# Nanobody recognition of a bacterial DUF4298 domain-containing protein

Sequence of the target, a bacterial DUF4298 domain-containing protein: MKVLDKLKLLKEAYSDEVELDRVLGKLLDIVLSQYRLRLERYNEELQKFEARYGMKSDEFYRRFEAGELGDAMDFFEWAGLYELRLDILEKIHRLESAS

Sequence of the starting binder, a nanobody (VHH): EVQLVESGGGLVQPGGSLRLSCAASGFTFSDYHMSWVRQAPGKGLEWIGRIFTRGRAFYNPSLKSLVTISRDNSKNTLYLQMNSLRAEDTATYYCARVDLDLPGRSYEEFDDLDYWGQGTTVTVSS

This is the structural model for those sequences.
Amino acid sequence: MKVLDKLKLLKEAYSDEVELDRVLGKLLDIVLSQYRLRLERYNEELQKFEARYGMKSDEFYRRFEAGELGDAMDFFEWAGLYELRLDILEKIHRLESAS
Amino acid sequence: EVQLVESGGGLVQPGGSLRLSCAASGFTFSDYHMSWVRQAPGKGLEWIGRIFTRGRAFYNPSLKSLVTISRDNSKNTLYLQMNSLRAEDTATYYCARVDLDLPGRSYEEFDDLDYWGQGTTVTVSS
């Protein structure tokens, strides 16, 4: 059974669209909680780089993108982590704006 | 289920070029950093490089002049372009996905790579 078939069955089972909306909202809350935990982990790892180099990650990323900092392997790891944080923030904001 | 399927391997002459592909399915490919790793016969794993979700790539310094990693998020495909191939580049080449919950330096330890393909074999021989 495909996802769309399951959604059709759920719509049929919940004749009150308000009740189905509430149940789907709870599922989205679970996903959002998972994303927030991931964001917290990314922030913790970013803070380790910030302490090591004495620079906030926003400033680091702008300067790294501008080619001002060179090619140390730590900088690639820091930039990759920063980008994952940006990606998860976009996902969180999308879920929050949909509720 | 998560699947990564490499293709494009084969026999190539020294100095030649080869482009490997990795078809991804079962997950949202555009959400993940990806890596290429290789293993020469009788040797351990050697990372090749990593590409970020937004397309920036970085490489093992010893291989940087020989390889280019790219991705097409609309086709769920990761690529490895190899040029000026040498006999020591004979290996099985794997694509691997970076775990979103353990973002680290996989190029030395590989502990943040949660799913691997079956690999494609490249043989560089005259």

The site is mostly helical. Target residues Phe64, Met73, Phe76, Gly80 and Leu84 offer nonpolar surface, accompanied by the charged Arg38, Glu65, Glu83, Asp87 and Lys91. The nanobody meets them mainly through its loops CDR1, CDR2 and CDR3. Numbering is sequential along each chain and follows no antibody scheme.

All structures here are predicted, and effects on binding are computed from their interfaces, not measured. Each variant is built on and compared with the working design, the best sequence so far.

## 1. Thr53Leu

Thr53, in CDR2, hydrogen-bonds to target Asp87. With leucine in its place, the nanobody is predicted to bind better, and this variant becomes the working design.

Leu53 lies against target Glu83 and Asp87. The added packing probably outweighs the polar costs: the hydrogen bond disappears, binder Arg54 loses its salt bridge to target Asp87, and binder Asp31 now sits near that same acid.

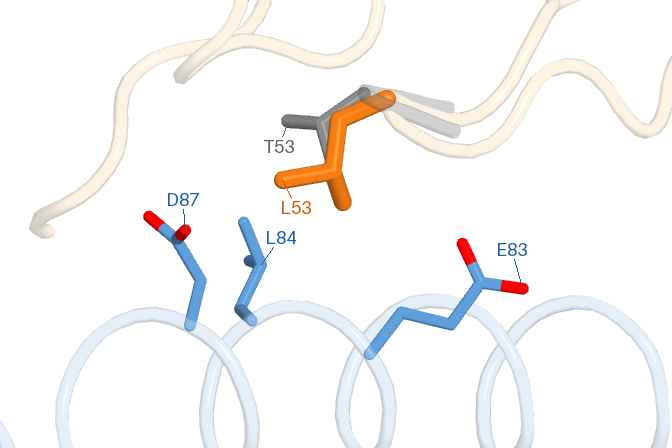
Thr53Leu, with the old side chain in gray, the new one in orange, and target Glu83, Leu84 and Asp87 in blue. Each close-up shows one of several predicted models, with close polar atoms joined by dashes; a bond that most other predictions lack is treated as absent in the text.

## 2. Asp31Lys and Phe52Leu

Asp31, in CDR1, pairs with target Lys91 but lies near the like-charged Asp87. Phe52, in CDR2, covers target Phe76, Ala79, Gly80 and Glu83. The substitutions leave predicted binding about level and are not kept.

Lys31 forms a salt bridge to target Asp87 instead, while Leu52 no longer reaches target Phe76. Gains and losses may cancel.

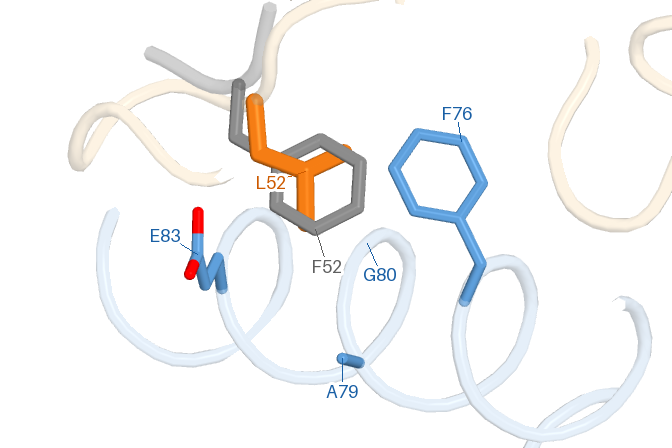
Phe52Leu beside target Phe76, Ala79, Gly80 and Glu83.

## 3. His33Phe and Tyr107Arg

His33, in CDR1, rests on target Gly80 and Leu84 and hydrogen-bonds to the Gly80 backbone. Tyr107, in CDR3, contacts target Met73, Phe76 and Glu77, bonding to the Phe76 backbone. This variant is inferior by the score and is set aside.

Phe33 preserves the packing and Arg107 pairs with target Glu77, but both hydrogen bonds vanish. The new salt bridge may be too little compensation.

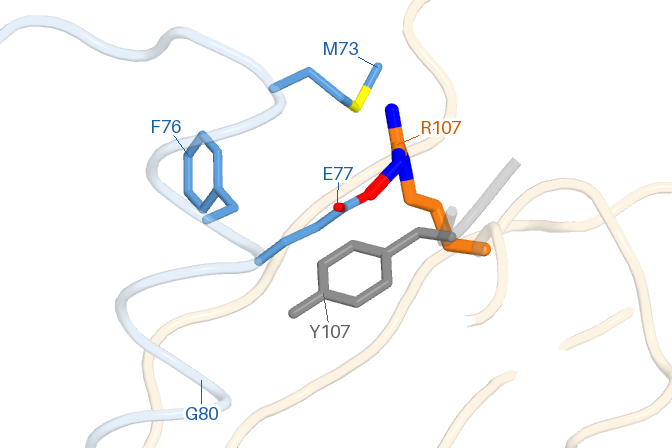
Tyr107Arg with target Met73, Phe76, Glu77 and Gly80.

## 4. Arg56Phe and Glu108Ile

Arg56, in CDR2, leans on target Phe64 and forms a salt bridge with Glu65, while Glu108, in CDR3, has no stable partner. Replacing both is predicted to be tolerated without gain, so the working design stands.

Phe56 meets target Phe64 and Phe76, and Ile108 grazes target Met73. Aromatic packing plausibly makes up for the lost charge pair.

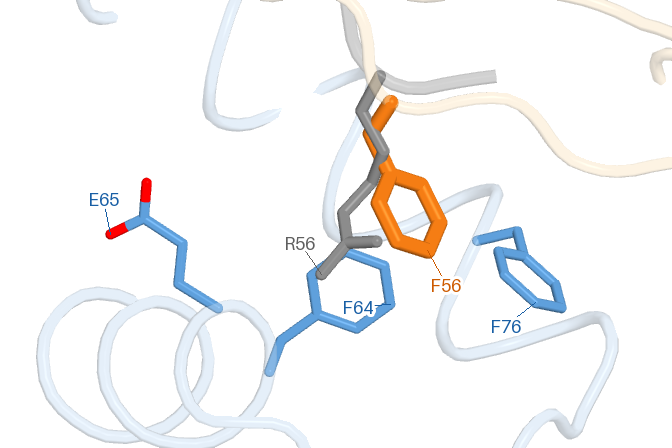
Arg56Phe near target Phe64, Glu65 and Phe76.

## 5. Phe52Thr and Arg56Phe

Phe52 spans the target helix from Phe76 to Glu83, and Arg56 engages target Phe64 and Glu65. Together the substitutions are predicted to be advantageous, and both enter the working design.

Thr52 still touches target Phe76 and adds a hydrogen bond to Glu83. Phe56 lies against target Phe64 and Glu65, and binder Arg50 now reaches target Phe76. A small hydroxyl side chain may suit the acidic neighbor, although neither substitution is tested alone.

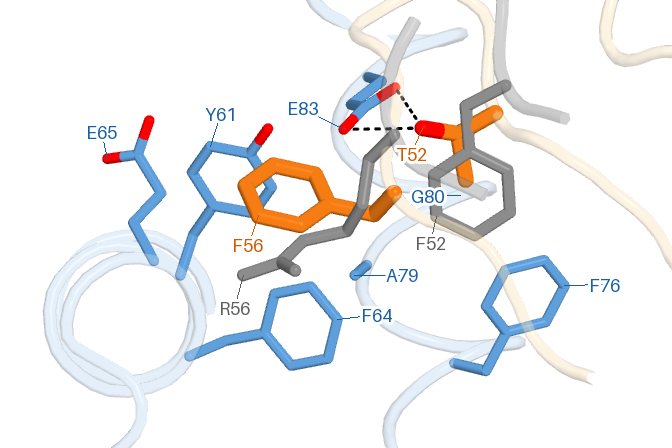
Phe52Thr and Arg56Phe facing target Phe64, Glu65, Phe76 and Glu83.

## 6. Arg54Gln and Gly104Asn

Arg54, in CDR2, engages target Glu83 through packing and a backbone hydrogen bond. Gly104, in CDR3, only brushes target Glu77. The variant is predicted to bind far worse and is dropped.

It cannot be placed reliably on the target, so no contacts are available to explain the loss or assign it to either substitution.

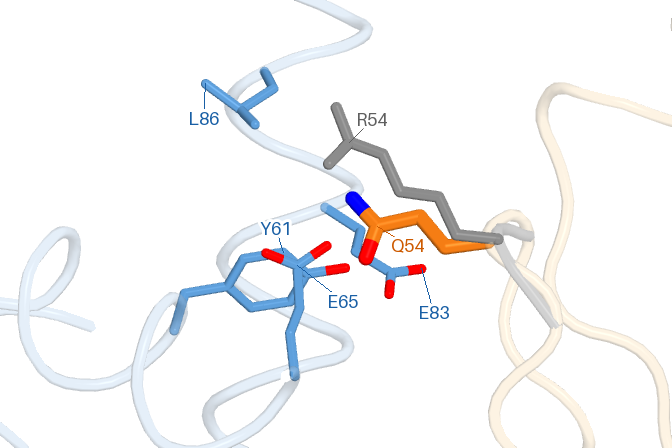
Arg54Gln, overlaid on the working design's pose, with target Tyr61, Glu65, Glu83 and Leu86.

## 7. Ile51Pro, Arg54Lys, Asp101Ser and Tyr107Phe

In CDR2, Ile51 grazes target Phe76 and Arg54 holds target Glu83. In CDR3, Asp101 pairs with target Arg38 and Arg41, and Tyr107 rests on target Met73. By the score this combination is far inferior, and it is discarded.

Lys54 and Phe107 preserve their predecessors' contacts, but Ser101 loses the salt bridges. Pro51 makes no lasting contact and may distort CDR2, since neighboring Arg50 and Thr52 both leave target Phe76.

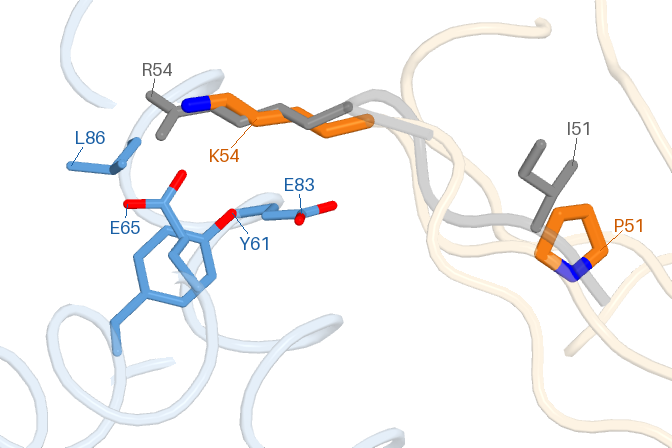
Arg54Lys and Ile51Pro with target Tyr61, Glu65, Glu83 and Leu86.

## 8. Asp31Ser, Tyr107Phe, Glu109Asp and Asp112Ala

Asp31 still sits between attraction to target Lys91 and repulsion from Asp87. Tyr107 touches target Met73, whereas Glu109 and Asp112, also in CDR3, have no consistent partners. The variant is superior by the score, and all four substitutions are carried forward.

Ser31 hydrogen-bonds to both target Asp87 and Lys91, and Phe107 contacts target Met73 and Phe76. The other two remain outside the interface. Relief of repulsion is a plausible cause, but is not isolated here.

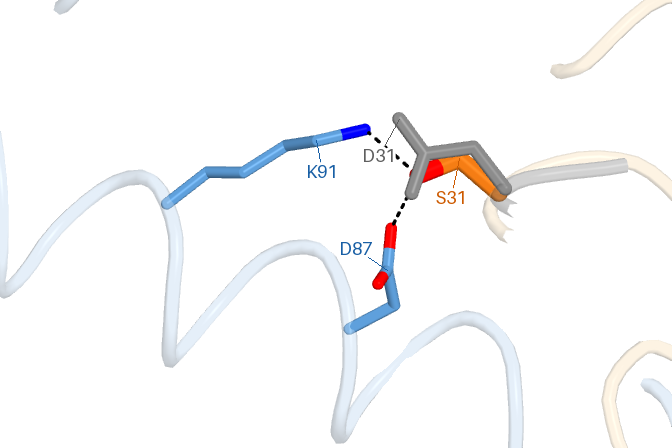
Asp31Ser beside target Asp87 and Lys91.

## 9. Phe107Ala

This substitution removes the ring that lies on target Met73 and Phe76. Predicted binding hardly moves, and the working design retains phenylalanine.

Ala107 reaches the same residues and adds packing and a backbone hydrogen bond with target Glu77. The ring appears dispensable, perhaps because a small residue lets the loop approach more closely.

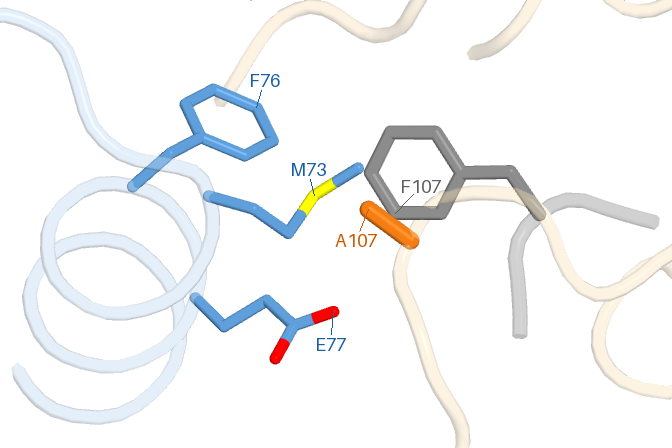
Phe107Ala against target Met73, Phe76 and Glu77.

## 10. Phe56Tyr

Phe56, which rests against target Phe64 and Glu65, acquires a hydroxyl group. The change is predicted to be neutral and is not adopted.

Tyr56 keeps the packing and hydrogen-bonds to target Glu65. Such a bond may do little more than replace those both groups would make with water.

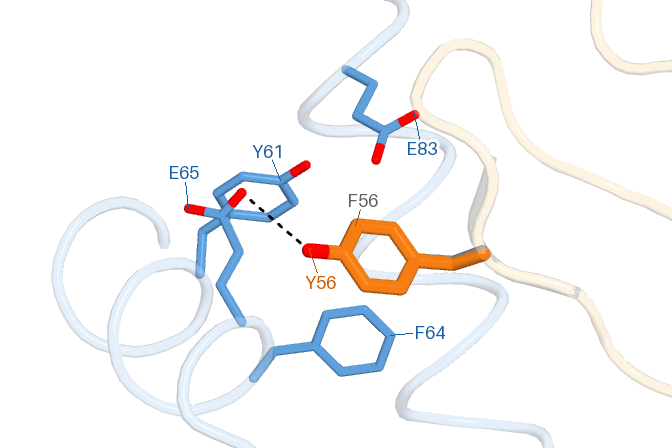
Phe56Tyr among target Tyr61, Phe64, Glu65 and Glu83.

## 11. Pro103Tyr

Pro103, in CDR3, sits on target Leu84. Tyrosine here is roughly equivalent by the score, so proline stays.

Tyr103 spreads over target Glu77, Gly80, Leu81 and Leu84 and hydrogen-bonds to the backbone of Glu77 and Leu81. The contacts do not explain why this broader footprint brings no benefit.

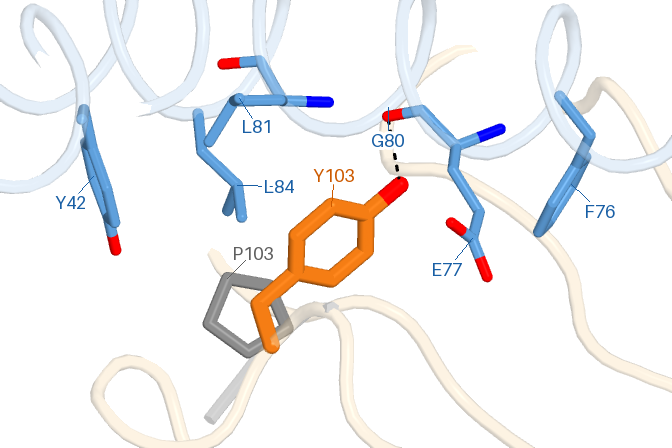
Pro103Tyr with target Glu77, Gly80, Leu81 and Leu84.

## 12. Ser31Asp and Arg54Gln

Ser31 links target Asp87 and Lys91, while Arg54 lies against target Glu83. Changing both is predicted to be severely damaging, and neither substitution is kept.

No dependable model of the complex emerges. Arg54Gln is the stronger suspect, because variant 6 shares it and Asp31 is accommodated in earlier designs.

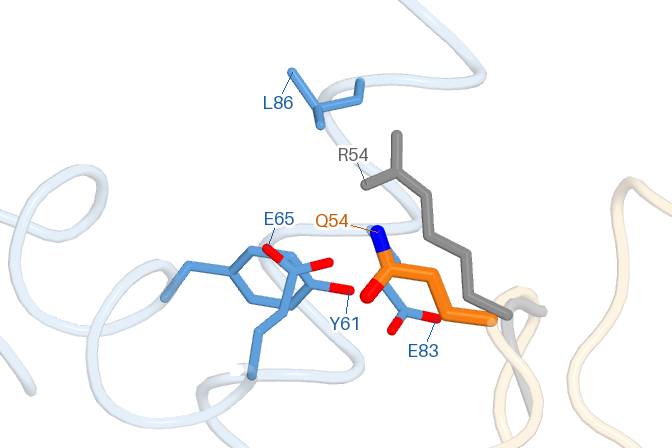
Arg54Gln, superimposed on the working design's pose, near target Tyr61, Glu65, Glu83 and Leu86.

## 13. Pro103Thr

Threonine replaces the proline that contacts target Leu84. The variant is predicted to bind about as well, leaving the working design unchanged.

Thr103 makes the same contact. Together with variant 11, this suggests that the position does not depend on proline's rigid ring.

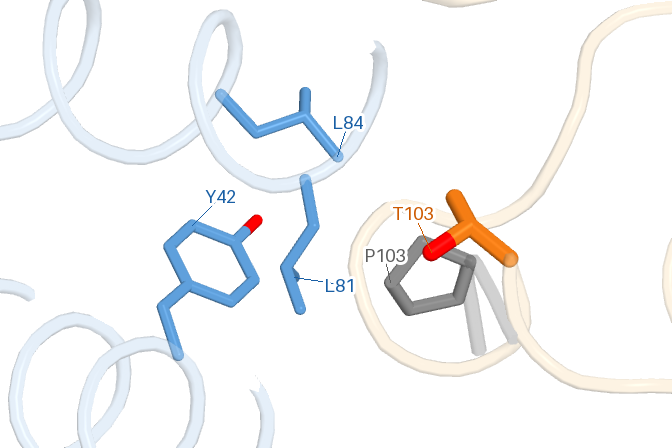
Pro103Thr near target Tyr42, Leu81 and Leu84.

## 14. Leu100Glu and Asp101Gly

In CDR3, Leu100 lies along target Arg38 and makes a backbone hydrogen bond to Tyr42, while Asp101 pairs with that same arginine. Predicted binding is worse, and the variant is set aside.

Glu100 keeps those contacts and gains salt bridges to target Arg38 and Lys91, but approaches the acidic Asp87. Gly101 has no stable partner. Repulsion, the missing aspartate or a looser loop could each contribute.

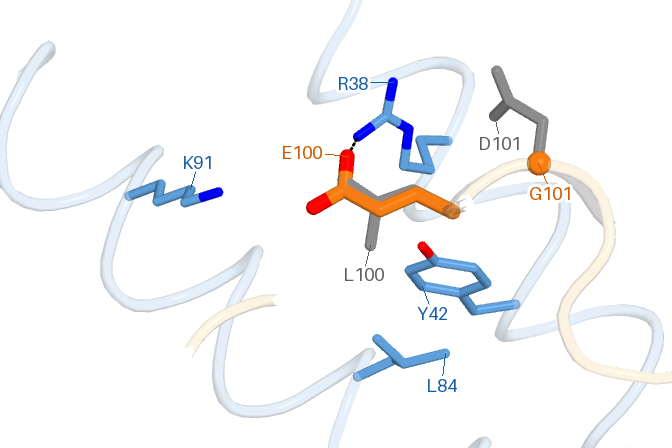
Leu100Glu and Asp101Gly with target Arg38, Tyr42, Leu84 and Lys91.

## 15. Ser31Ala and Asp101Gly

Ser31 hydrogen-bonds to target Asp87 and Lys91, and Asp101 offsets the charge of target Arg38. The double substitution is inferior by the score and is not retained.

Ala31 only skims the serine's partners, and Gly101 merely brushes target Arg41. The lost polar interactions probably outweigh new packing between binder Pro103 and target Tyr42 and Leu81.

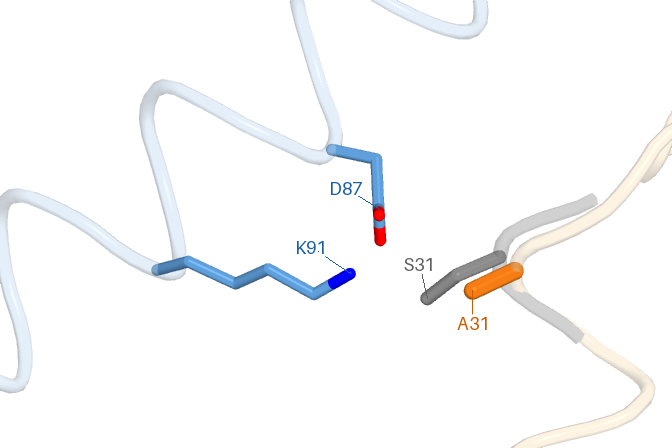
Ser31Ala facing target Asp87 and Lys91.

## 16. Ser31Tyr and Ile51Val

Ser31 bridges target Asp87 and Lys91, whereas Ile51 has only glancing contact with target Phe76. The pair of substitutions is predicted to be damaging, so the working design stands.

Tyr31 lies on target Lys91 and hydrogen-bonds to Arg94, while Val51 behaves much like isoleucine. Tyrosine seems too long to put its hydroxyl where serine does.

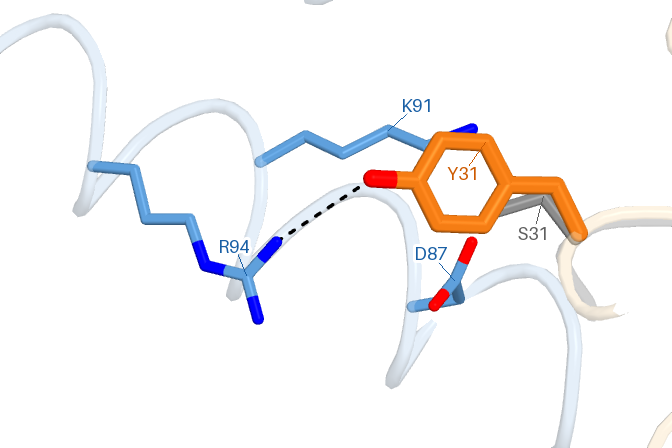
Ser31Tyr with target Asp87, Lys91 and Arg94.

## 17. Thr52Trp, Arg54Tyr, Phe56Ile and Ala57Gln

All four positions belong to CDR2. Thr52 and Arg54 hydrogen-bond to target Glu83, Phe56 covers target Phe64 and Glu65, and Ala57 grazes target Phe76. The rebuilt loop is predicted to bind much worse and is discarded.

The nanobody's placement becomes uncertain. Crowding by tryptophan or loss of the arginine could be responsible, but there are no reliable contacts to check.

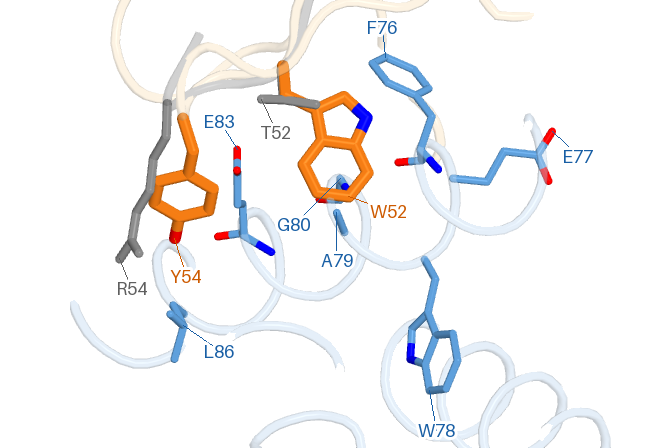
Thr52Trp and Arg54Tyr, laid over the working design's pose, with target Phe76, Gly80, Glu83 and Leu86.

## 18. Ser31His, His33Thr, Ala57Val and Phe58Met

In CDR1, Ser31 bonds to target Asp87 and Lys91, and His33 to the backbone of target Gly80. In CDR2, Ala57 brushes target Phe76, and Phe58 covers target Ala72, Met73 and Phe76. The variant scores as inferior and is dropped.

His31 no longer hydrogen-bonds to target Lys91, Thr33 falls short of target Gly80, and Met58 loses target Ala72. Val57 changes little. Several modest losses may add up.

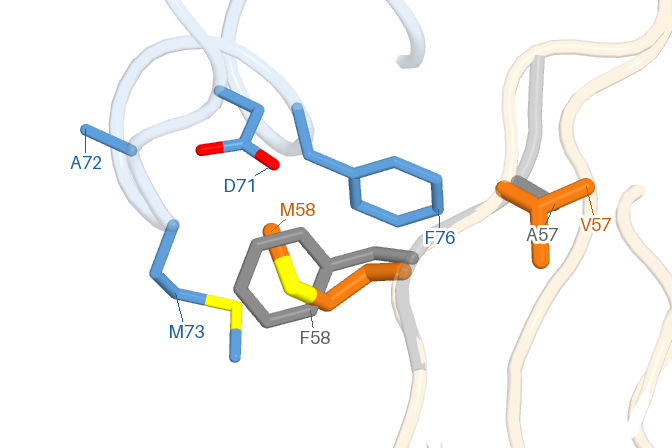
Phe58Met and Ala57Val beside target Asp71, Ala72, Met73 and Phe76.

## 19. Thr52His and Arg54Met

Thr52 fits against target Phe76 and Gly80 and, like binder Arg54, hydrogen-bonds to target Glu83. Predicted binding falls sharply, and the substitutions are not kept.

The complex cannot be modelled with confidence. Disruption around target Glu83 is a reasonable inference, though the two changes cannot be separated.

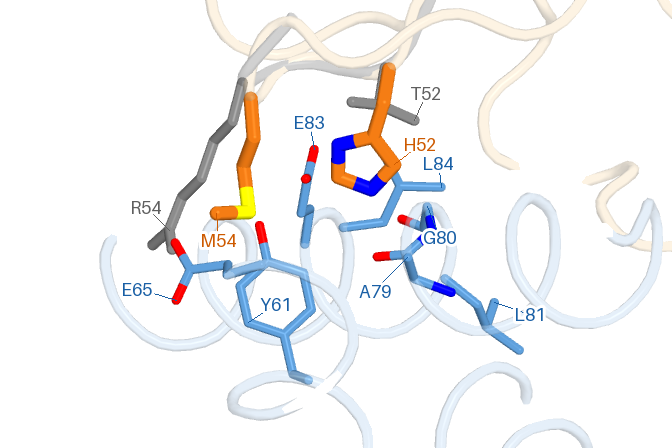
Arg54Met and Thr52His, overlaid on the working design's pose, near target Ala79, Gly80, Glu83 and Leu84.

## What the target asks of a binder

The best design is variant 8, which is predicted to bind far better than the starting nanobody and has a confidently modelled interface. It carries Asp31Ser, Phe52Thr, Thr53Leu, Arg56Phe, Tyr107Phe, Glu109Asp and Asp112Ala.

Final sequence: EVQLVESGGGLVQPGGSLRLSCAASGFTFSSYHMSWVRQAPGKGLEWIGRITLRGFAFYNPSLKSLVTISRDNSKNTLYLQMNSLRAEDTATYYCARVDLDLPGRSFEDFDALDYWGQGTTVTVSS

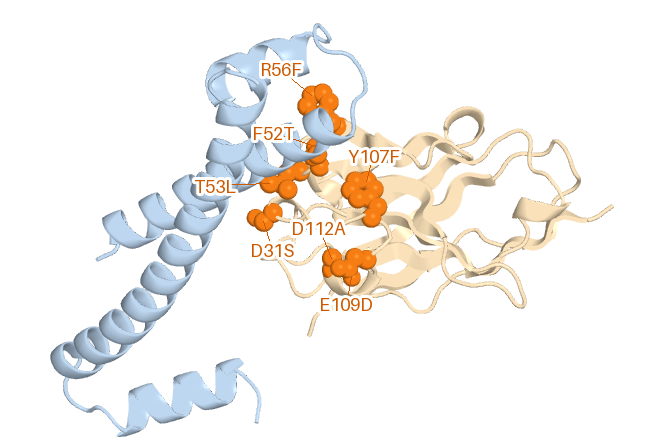
The final complex, with the target in pale blue, the binder in pale orange and side chains that differ from the start as orange spheres.

The predictions favor a CDR2 fitted closely around target Glu83, with a small hydrogen-bonding residue at binder position 52, leucine at 53 and arginine at 54. Only Thr53Leu shows a benefit on its own. Every variant lacking Arg54 is predicted to bind far worse, although each also carries other substitutions. Aromatic residues at binder positions 56 and 58 suit the surface formed by target Phe64, Met73 and Phe76.

Elsewhere, the predictions favor well-matched polar groups: a small, neutral serine at binder position 31 between target Asp87 and Lys91, histidine at 33 for the backbone of target Gly80, and aspartate at 101, alongside Leu100, for target Arg38. Binder positions 103 and 107 are more permissive, accepting tyrosine or threonine at the former and alanine at the latter.

On this computed evidence, the changes to avoid are replacing Arg54, putting proline at 51, stripping the polar contacts at 31, 33 or 101, and placing an acid near target Asp87, though each warning rests on combined substitutions. An extra hydrogen bond or a larger footprint does not by itself ensure better predicted binding.